# Side-chain swaps in a minibinder against L-threonylcarbamoyladenylate synthase

The target is L-threonylcarbamoyladenylate synthase from Bifidobacteriaceae.

Target sequence: MSKICNISEESLQMAAQIINEGGVIVVPTDTVYGVACDPFNEAAVAKIYELKRRPRTKALQILMSGVEDLEKLGLYLPSPLDILGKKFLPGGYSPIARAKKGSVASNLATLCKTNETDAQNNAQNDAQNDAQTQATQATQATQATQGVRVPDCPELMQILRVTGPLAASSANRSGNESADSVEEAFAAFGNEIPLYLNAGPTRSHVASTVVGADSKDEDGIVILREGVISEREIREALRK

Starting binder sequence: SERARQNQEILRKIKAFLRELKELGLSLDEVEAREREFAREHKDELEALGEEYGVDAEDDVQDEARQAAQ

Predicted starting complex, target first:
């Protein structure tokens, strides 16, 4: 029933078919094996949460074959995350992208809404915002975000080129160890996932560095997870 | 804002926690036990941070704690 396949023209076609039909697959990455699906398919995204027993409040990343996929997703990197992208992508850098208003990003099943108004629209706006604060419109405005990454993994790039961008999470039940091999991923999920794409043991166990934009920070960023790229390296790249 | 202040406070706590783990030289099992306690103690703050930025903040702390043990 479930298949464990090396990367080939046939297995890539199988992967594209499964993703197009709203299924879930296991893929190699530069860090750990992942479970992946079409980010625009609500049922497929829900399946990942179910498989992992992951709380619905915890976001998924989108894996992209290149920064140009941001346009296809209706996303952009707010400054200075775009500058960091030029230096650190492909690689272990995971910026928090924002949705372009009125774009296809509104159809992303993985999109996370945030409330941007408390810090930026507050006391620095004119008296009209005070009147609108009673209506709570300005304080309840949302900023939609989506974590993204262009992994440094040739095998995953082959997959992404045939499937398009994929919503992904580590290939383990929540609370368990991450899978460094397709065998560990299969031990976790078995026949619940139809296809496991094998590229051997993953090269690195160090996670990506997750960075958000933060206008109150000296460098305009917040380090949400320090991974393979240190905070010092990130900040030095912005100070040049 | 109150949310921005809370997010900065939890980020500070995470950095302090991870620094302590690096200094103590604990086994992986001991690190994981301490991470679970940290995550339990700060559950609401980690969830709020994660919702703010569209990330799994608890999972990120767990990953960083494991790296500190290596």
């Amino acid at each position: 029933m479930s298949k464990i396949c090396n990367i080939s023209e046939e297995s890539l076609q199988m992967a594209a078919q499964i993703i197009n039909e709203g299924g879930v697959i296991v893929v190699p990455t530069d860090t750990v094996y992942g479970v992946a699906c079409d980010p625009f398919n609500e049922a497929a995204v829900a399946k990942i949460y179910e498989l992992k027993r992951r709380p619905r409040t915890k976001a998924l990343q989108i894996l992209m074959s290149g920064v140009e996929d941001l346009e296809k997703l209706g996303l952009y990197l707010p400054s200075p995350l775009d500058i960091l992208g030029k230096k650190f992508l492909p690689g272990g850098y995971s910026p928090i992208a924002r949705a372009k208003k009125g774009s296809v990003a509104s159809n992303l099943a993985t999109l996370c809404k945030t409330n941007e108004t408390d810090a930026q629209n507050n006391a620095q706006n004119d008296a009209q915002n005070d009147a609108q604060t009673q209506a709570t419109q300005a304080t309840q405005a949302t900023q939609a975000t989506q974590g993204v990454r262009v992994p440094d993994c040739p095998e995953l790039m082959q997959i992404l080129r045939v499937t398009g961008p994929l919503a992904a999470s580590s290939a383990n039940r929540s609370g368990n160890e991450s899978a460094d091999s397709v065998e560990e991923a299969f031990a976790a999920f078995g026949n619940e996932i139809p296809l496991y794409l094998n590229a051997g043991p993953t090269r690195s166990h160090v996670a990506s560095t997750v960075v958000g934009a933060d206008s109150k920070d000296e460098d305009g960023i917040v380090i949400l997870r320090e991974g393979v790229i240190s905070e010092r390296e990130i900040r030095e790249a912005l100070r040049k | 804002s109150e949310r921005a202040r809370q997010n900065q406070e939890i980020l500070r706590k995470i950095k302090a926690f991870l620094r302590e783990l690096k200094e103590l030289g604990l086994s992986l099992d001991e690190v994981e036990a301490r991470e679970r306690e940290f995550a339990r103690e700060h559950k609401d703050e980690l969830e709020a941070l994660g919702e703010e930025y569209g990330v799994d903040a608890e999972d990120d702390v767990q990953d960083e704690a494991r790296q500190a043990a290596q």

All structures and binding outcomes described here are computed predictions, and none comes from an experiment.

## 1. p.Gly54Leu

The swap p.Gly54Leu, in a binder loop, ranks lower than the starting design, which serves as the baseline. Neither binder is placed reliably on the target, so contacts cannot explain the result. Glycine permits backbone angles that leucine disfavors, and the loop may need that freedom.

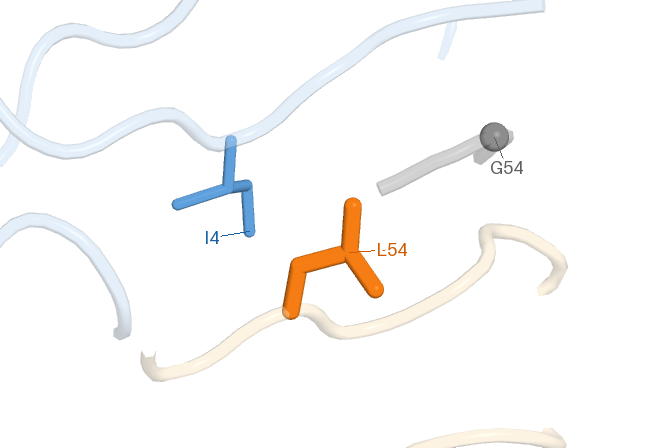
The p.Gly54Leu site near target Ile4, with the old binder laid onto the new pose, the old side chain in gray, the new in orange and the target residue in blue. Dashes in these pictures mark polar contacts in a single prediction; the text goes by what most predictions agree on, which may be fewer bonds.

## 2. p.Gln67Glu

With p.Gln67Glu in binder helix 3, computed binding goes down. A neutral amide becomes a negatively charged group of similar size, but neither design has a dependable pose to show what that charge meets. Gln67 stays.

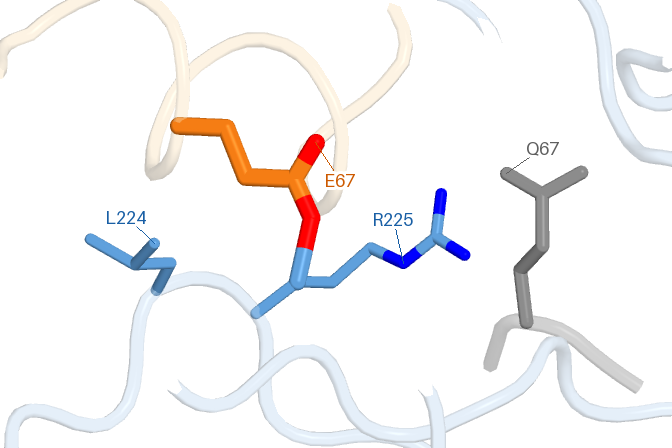
The p.Gln67Glu site with target Leu224 and Arg225, the old binder overlaid on the new pose.

## 3. p.Tyr53Thr

The helix 2 swap p.Tyr53Thr brings a predicted loss and is dropped. Threonine offers less surface than an aromatic ring, and its branched side chain suits helices poorly. Either could matter, although the binding geometry is uncertain before and after.

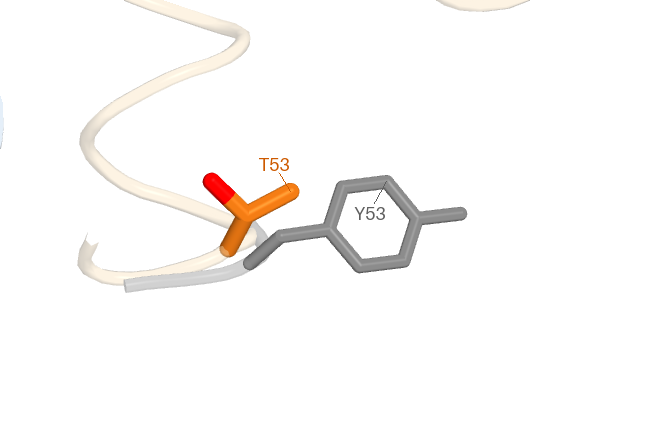
The p.Tyr53Thr site, with the old binder overlaid on the new pose and no target residue near enough to draw.

## 4. p.Glu51Asp

The mutant p.Glu51Asp, also in helix 2, ranks below the baseline. It keeps the negative charge on a shorter side chain. No trustworthy contacts are available, but aspartate's weaker tendency to form helices is a possible cause.

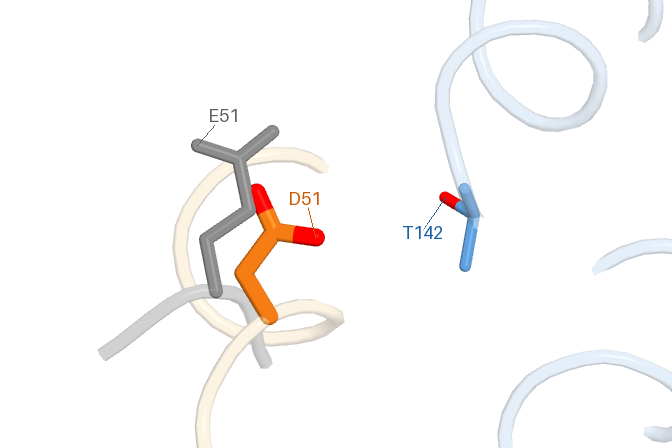
The p.Glu51Asp site beside target Thr142, the old binder superposed on the new pose.

## 5. p.Tyr53Phe

Computed binding falls with p.Tyr53Phe, which keeps the ring and removes only its hydroxyl. The pose remains unsettled. Since threonine and phenylalanine both do worse, binder position 53 may prefer the ring and hydroxyl together, and tyrosine is retained.

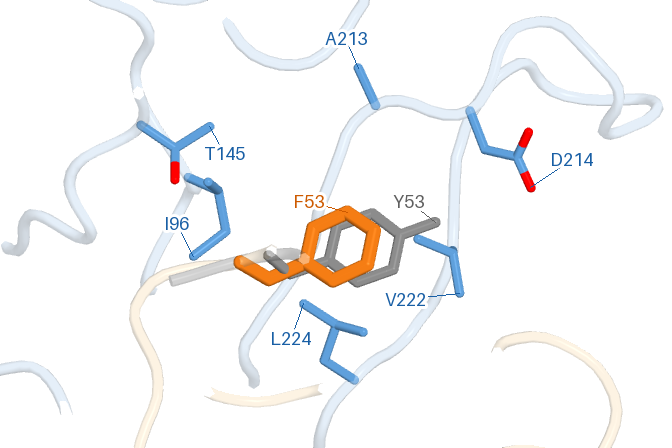
The p.Tyr53Phe site among target Ile96, Thr145, Ala213, Asp214, Val222 and Leu224.

## 6. p.Gln8Met

In helix 1, p.Gln8Met gives a predicted loss. A polar amide gives way to a flexible, hydrophobic side chain of similar length. Without a credible arrangement of the two proteins, the cause stays open, and the baseline keeps Gln8.

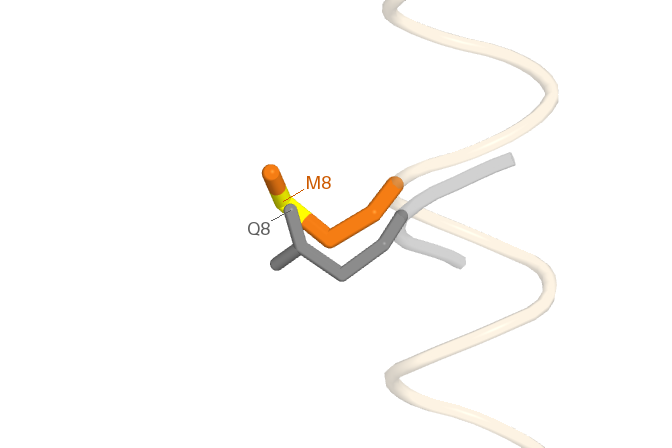
The p.Gln8Met site, with the old binder superposed on the new pose and no target residue within drawing range.

## 7. p.Glu64Arg

Reversing a charge in helix 3 with p.Glu64Arg makes the binder rank lower. Arginine is longer than glutamate as well as positive, and the uncertain poses cannot separate the effects of size and charge. The swap is set aside.

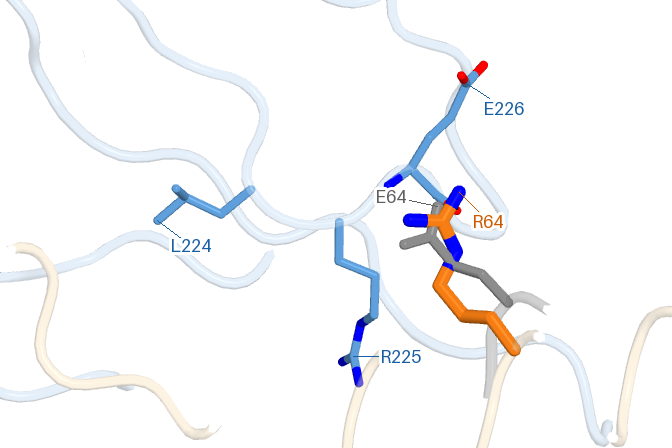
The p.Glu64Arg site with target Leu224, Arg225 and Glu226.

## 8. p.Glu51Leu

Computed binding drops with p.Glu51Leu, which puts a hydrophobic side chain in place of a helix 2 acid. Leucine forms helices readily, so helix preference alone cannot account for both losses here. Glutamate's combination of reach and charge may matter, though no reliable contact supports this inference.

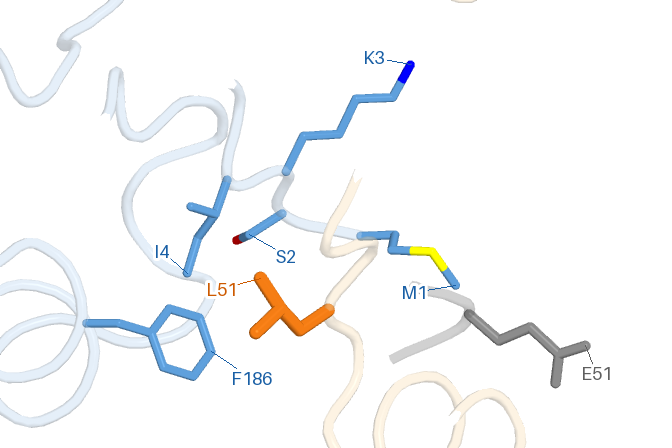
The p.Glu51Leu site with target Met1, Ser2, Lys3, Ile4 and Phe186, the old binder laid onto the new pose.

## 9. p.Glu58Val

A predicted loss follows p.Glu58Val in helix 3. Valine removes a negative charge and is less suited to a helix. Either change might be responsible, as the binder still has no well-defined position on the target. Glu58 is kept.

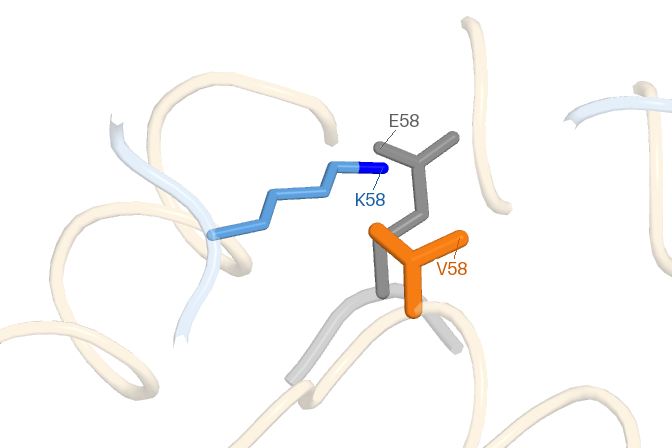
The p.Glu58Val site next to target Lys58.

## 10. p.Glu52Gln

The mutant p.Glu52Gln ranks about level with the baseline. Exchanging the acid for its amide leaves the pose unresolved, and the charge at this helix 2 position appears to matter little in this background. The starting design remains the baseline.

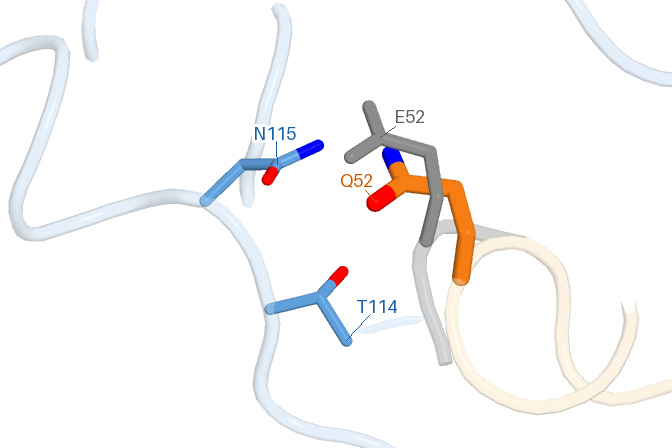
The p.Glu52Gln site with target Thr114 and Asn115.

## 11. p.Ala4Tyr

With p.Ala4Tyr in helix 1, computed binding goes up sharply. Whereas the alanine design has no reliable placement, binder Tyr4 hydrogen-bonds to target Asp214 and rests against both Asp214 and Lys216, in a target loop.

Tyrosine suits such a site because its hydroxyl can donate a hydrogen bond while its ring covers the nonpolar parts of charged side chains. Alanine's methyl group offers little of this, so the new residue plausibly anchors the binder. This mutant becomes the baseline.

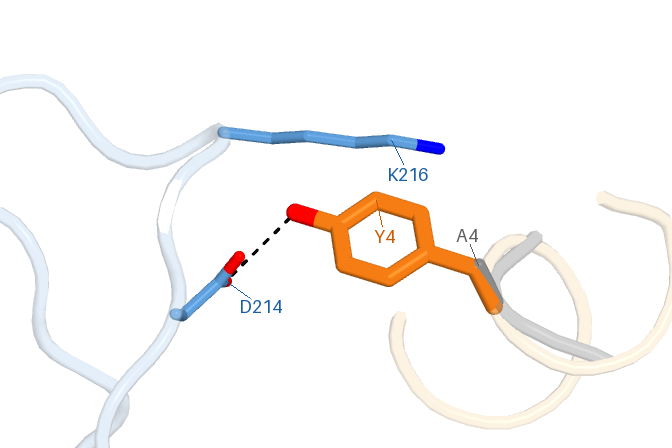
The p.Ala4Tyr site with target Asp214 and Lys216.

## 12. p.Glu64Met

Added to the Tyr4 baseline, p.Glu64Met ranks higher. Binder Glu64 lies against target Arg225 and Glu226 and hydrogen-bonds to the backbone of Glu226. Methionine gives up that bond but keeps the packing. Elsewhere, binder Asp56 gains a salt bridge to target Lys58, while binder Gln67 loses its packing against target Val206.

Methionine may help by covering this surface without setting an acid beside target Glu226, and the new salt bridge may contribute. The earlier loss with arginine fits a preference for an uncharged residue, although that mutant lacks Tyr4. Met64 is carried forward.

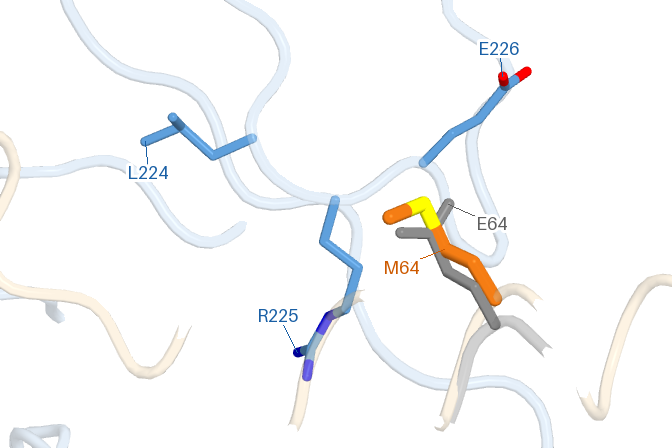
The p.Glu64Met site alongside target Leu224, Arg225 and Glu226.

## 13. p.Asp60Asn

The helix 3 swap p.Asp60Asn produces a large predicted gain. Binder Asp60 packs against target Arg225 and forms a salt bridge with it. Asn60 preserves the packing, trades the salt bridge for a hydrogen bond, and also hydrogen-bonds to the backbone of target Leu224.

Unlike a carboxylate, an amide can both donate and accept hydrogen bonds. That versatility probably suits this target strand better than charge pairing alone. Asn60 joins Tyr4 and Met64 in the baseline.

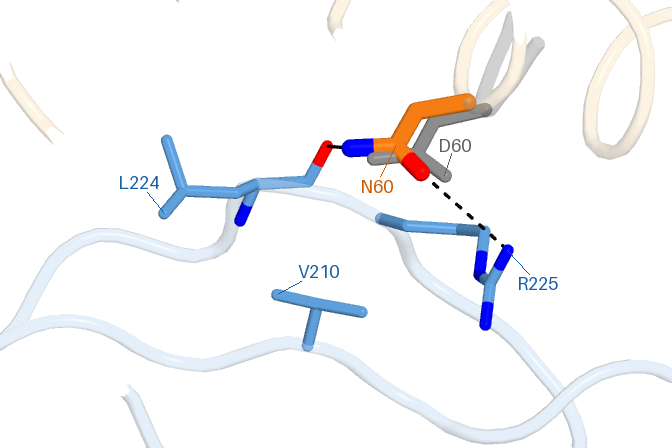
The p.Asp60Asn site with target Val210, Leu224 and Arg225.

## 14. p.Leu49Phe

Computed binding goes down steeply with p.Leu49Phe in helix 2. Binder Leu49 only grazes target Leu224, whereas phenylalanine sits against it, so the added contact does not itself explain the loss. The bulkier ring may crowd the interface or disturb the packing of the binder's helices. Leu49 stays.

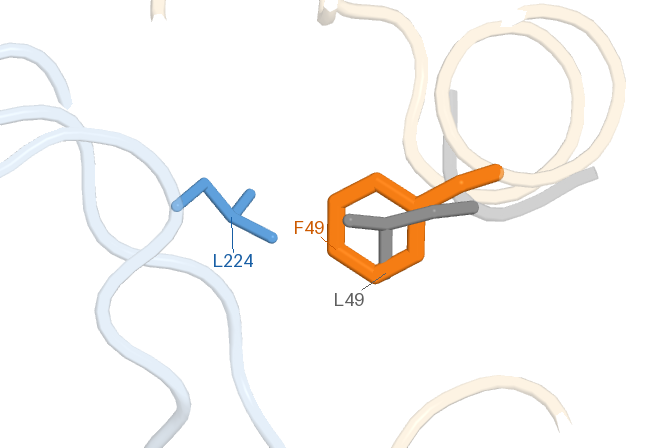
The p.Leu49Phe site beside target Leu224.

## 15. p.Gln67Met

The helix 3 swap p.Gln67Met leaves computed binding essentially unchanged. Binder Gln67 skims target Val206, Ala207, Glu226 and Gly227, while methionine makes firmer contact with Val206 and Gly227. Closer packing against these loops seems to add little, and the baseline is retained.

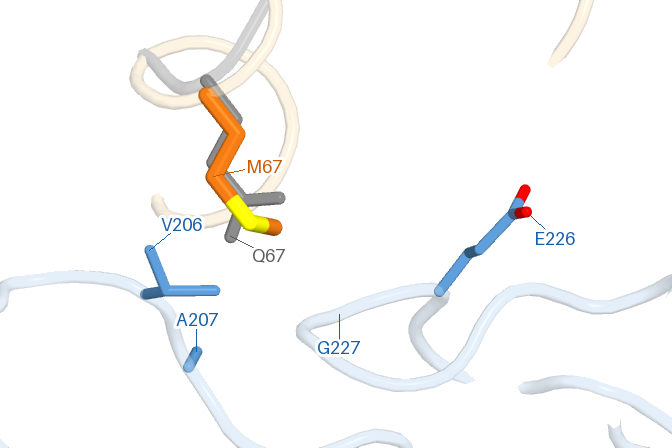
The p.Gln67Met site among target Val206, Ala207, Glu226 and Gly227.

## The best design and what the target favors

The best design combines p.Ala4Tyr, p.Asp60Asn and p.Glu64Met. It ranks far higher than the start, and its interface is predicted with confidence.

Final binder sequence: SERYRQNQEILRKIKAFLRELKELGLSLDEVEAREREFAREHKDELEALGEEYGVDAEDNVQDMARQAAQ

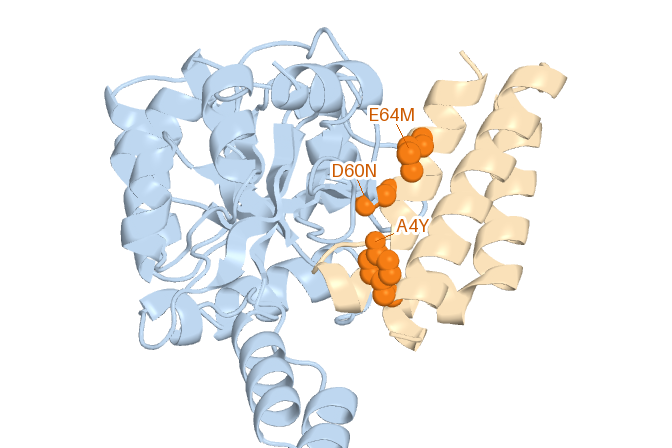
The whole final complex, with the target in pale blue, the binder in pale orange and side chains that differ from the start as orange spheres.

The predictions favor tyrosine at binder position 4, against target Asp214 and Lys216. Along target Leu224 to Glu226, they favor uncharged partners: a hydrogen-bonding amide at binder position 60 and a flexible hydrophobic side chain at 64.

The modelled interface also matches nonpolar surfaces, with binder Tyr53 against target Val222 and Leu224, and binder Val55 against target Ile96. Binder acids meet target bases, as Asp56 pairs with Arg54 and Lys58, Glu58 with Lys58, and Asp63 with Arg225. Binder Lys15 adds a salt bridge to target Glu231. Binder Glu32 lies near target Glu177, a possible repulsion that no mutant tests.

The predictions argue most strongly against enlarging binder Leu49 to phenylalanine, and they show no clear benefit from methionine at 67. More tentatively, because those comparisons lack reliable poses, they favor keeping binder Gln8, Glu51, Tyr53, Gly54 and Glu58, and avoiding arginine at 64 and glutamate at 67.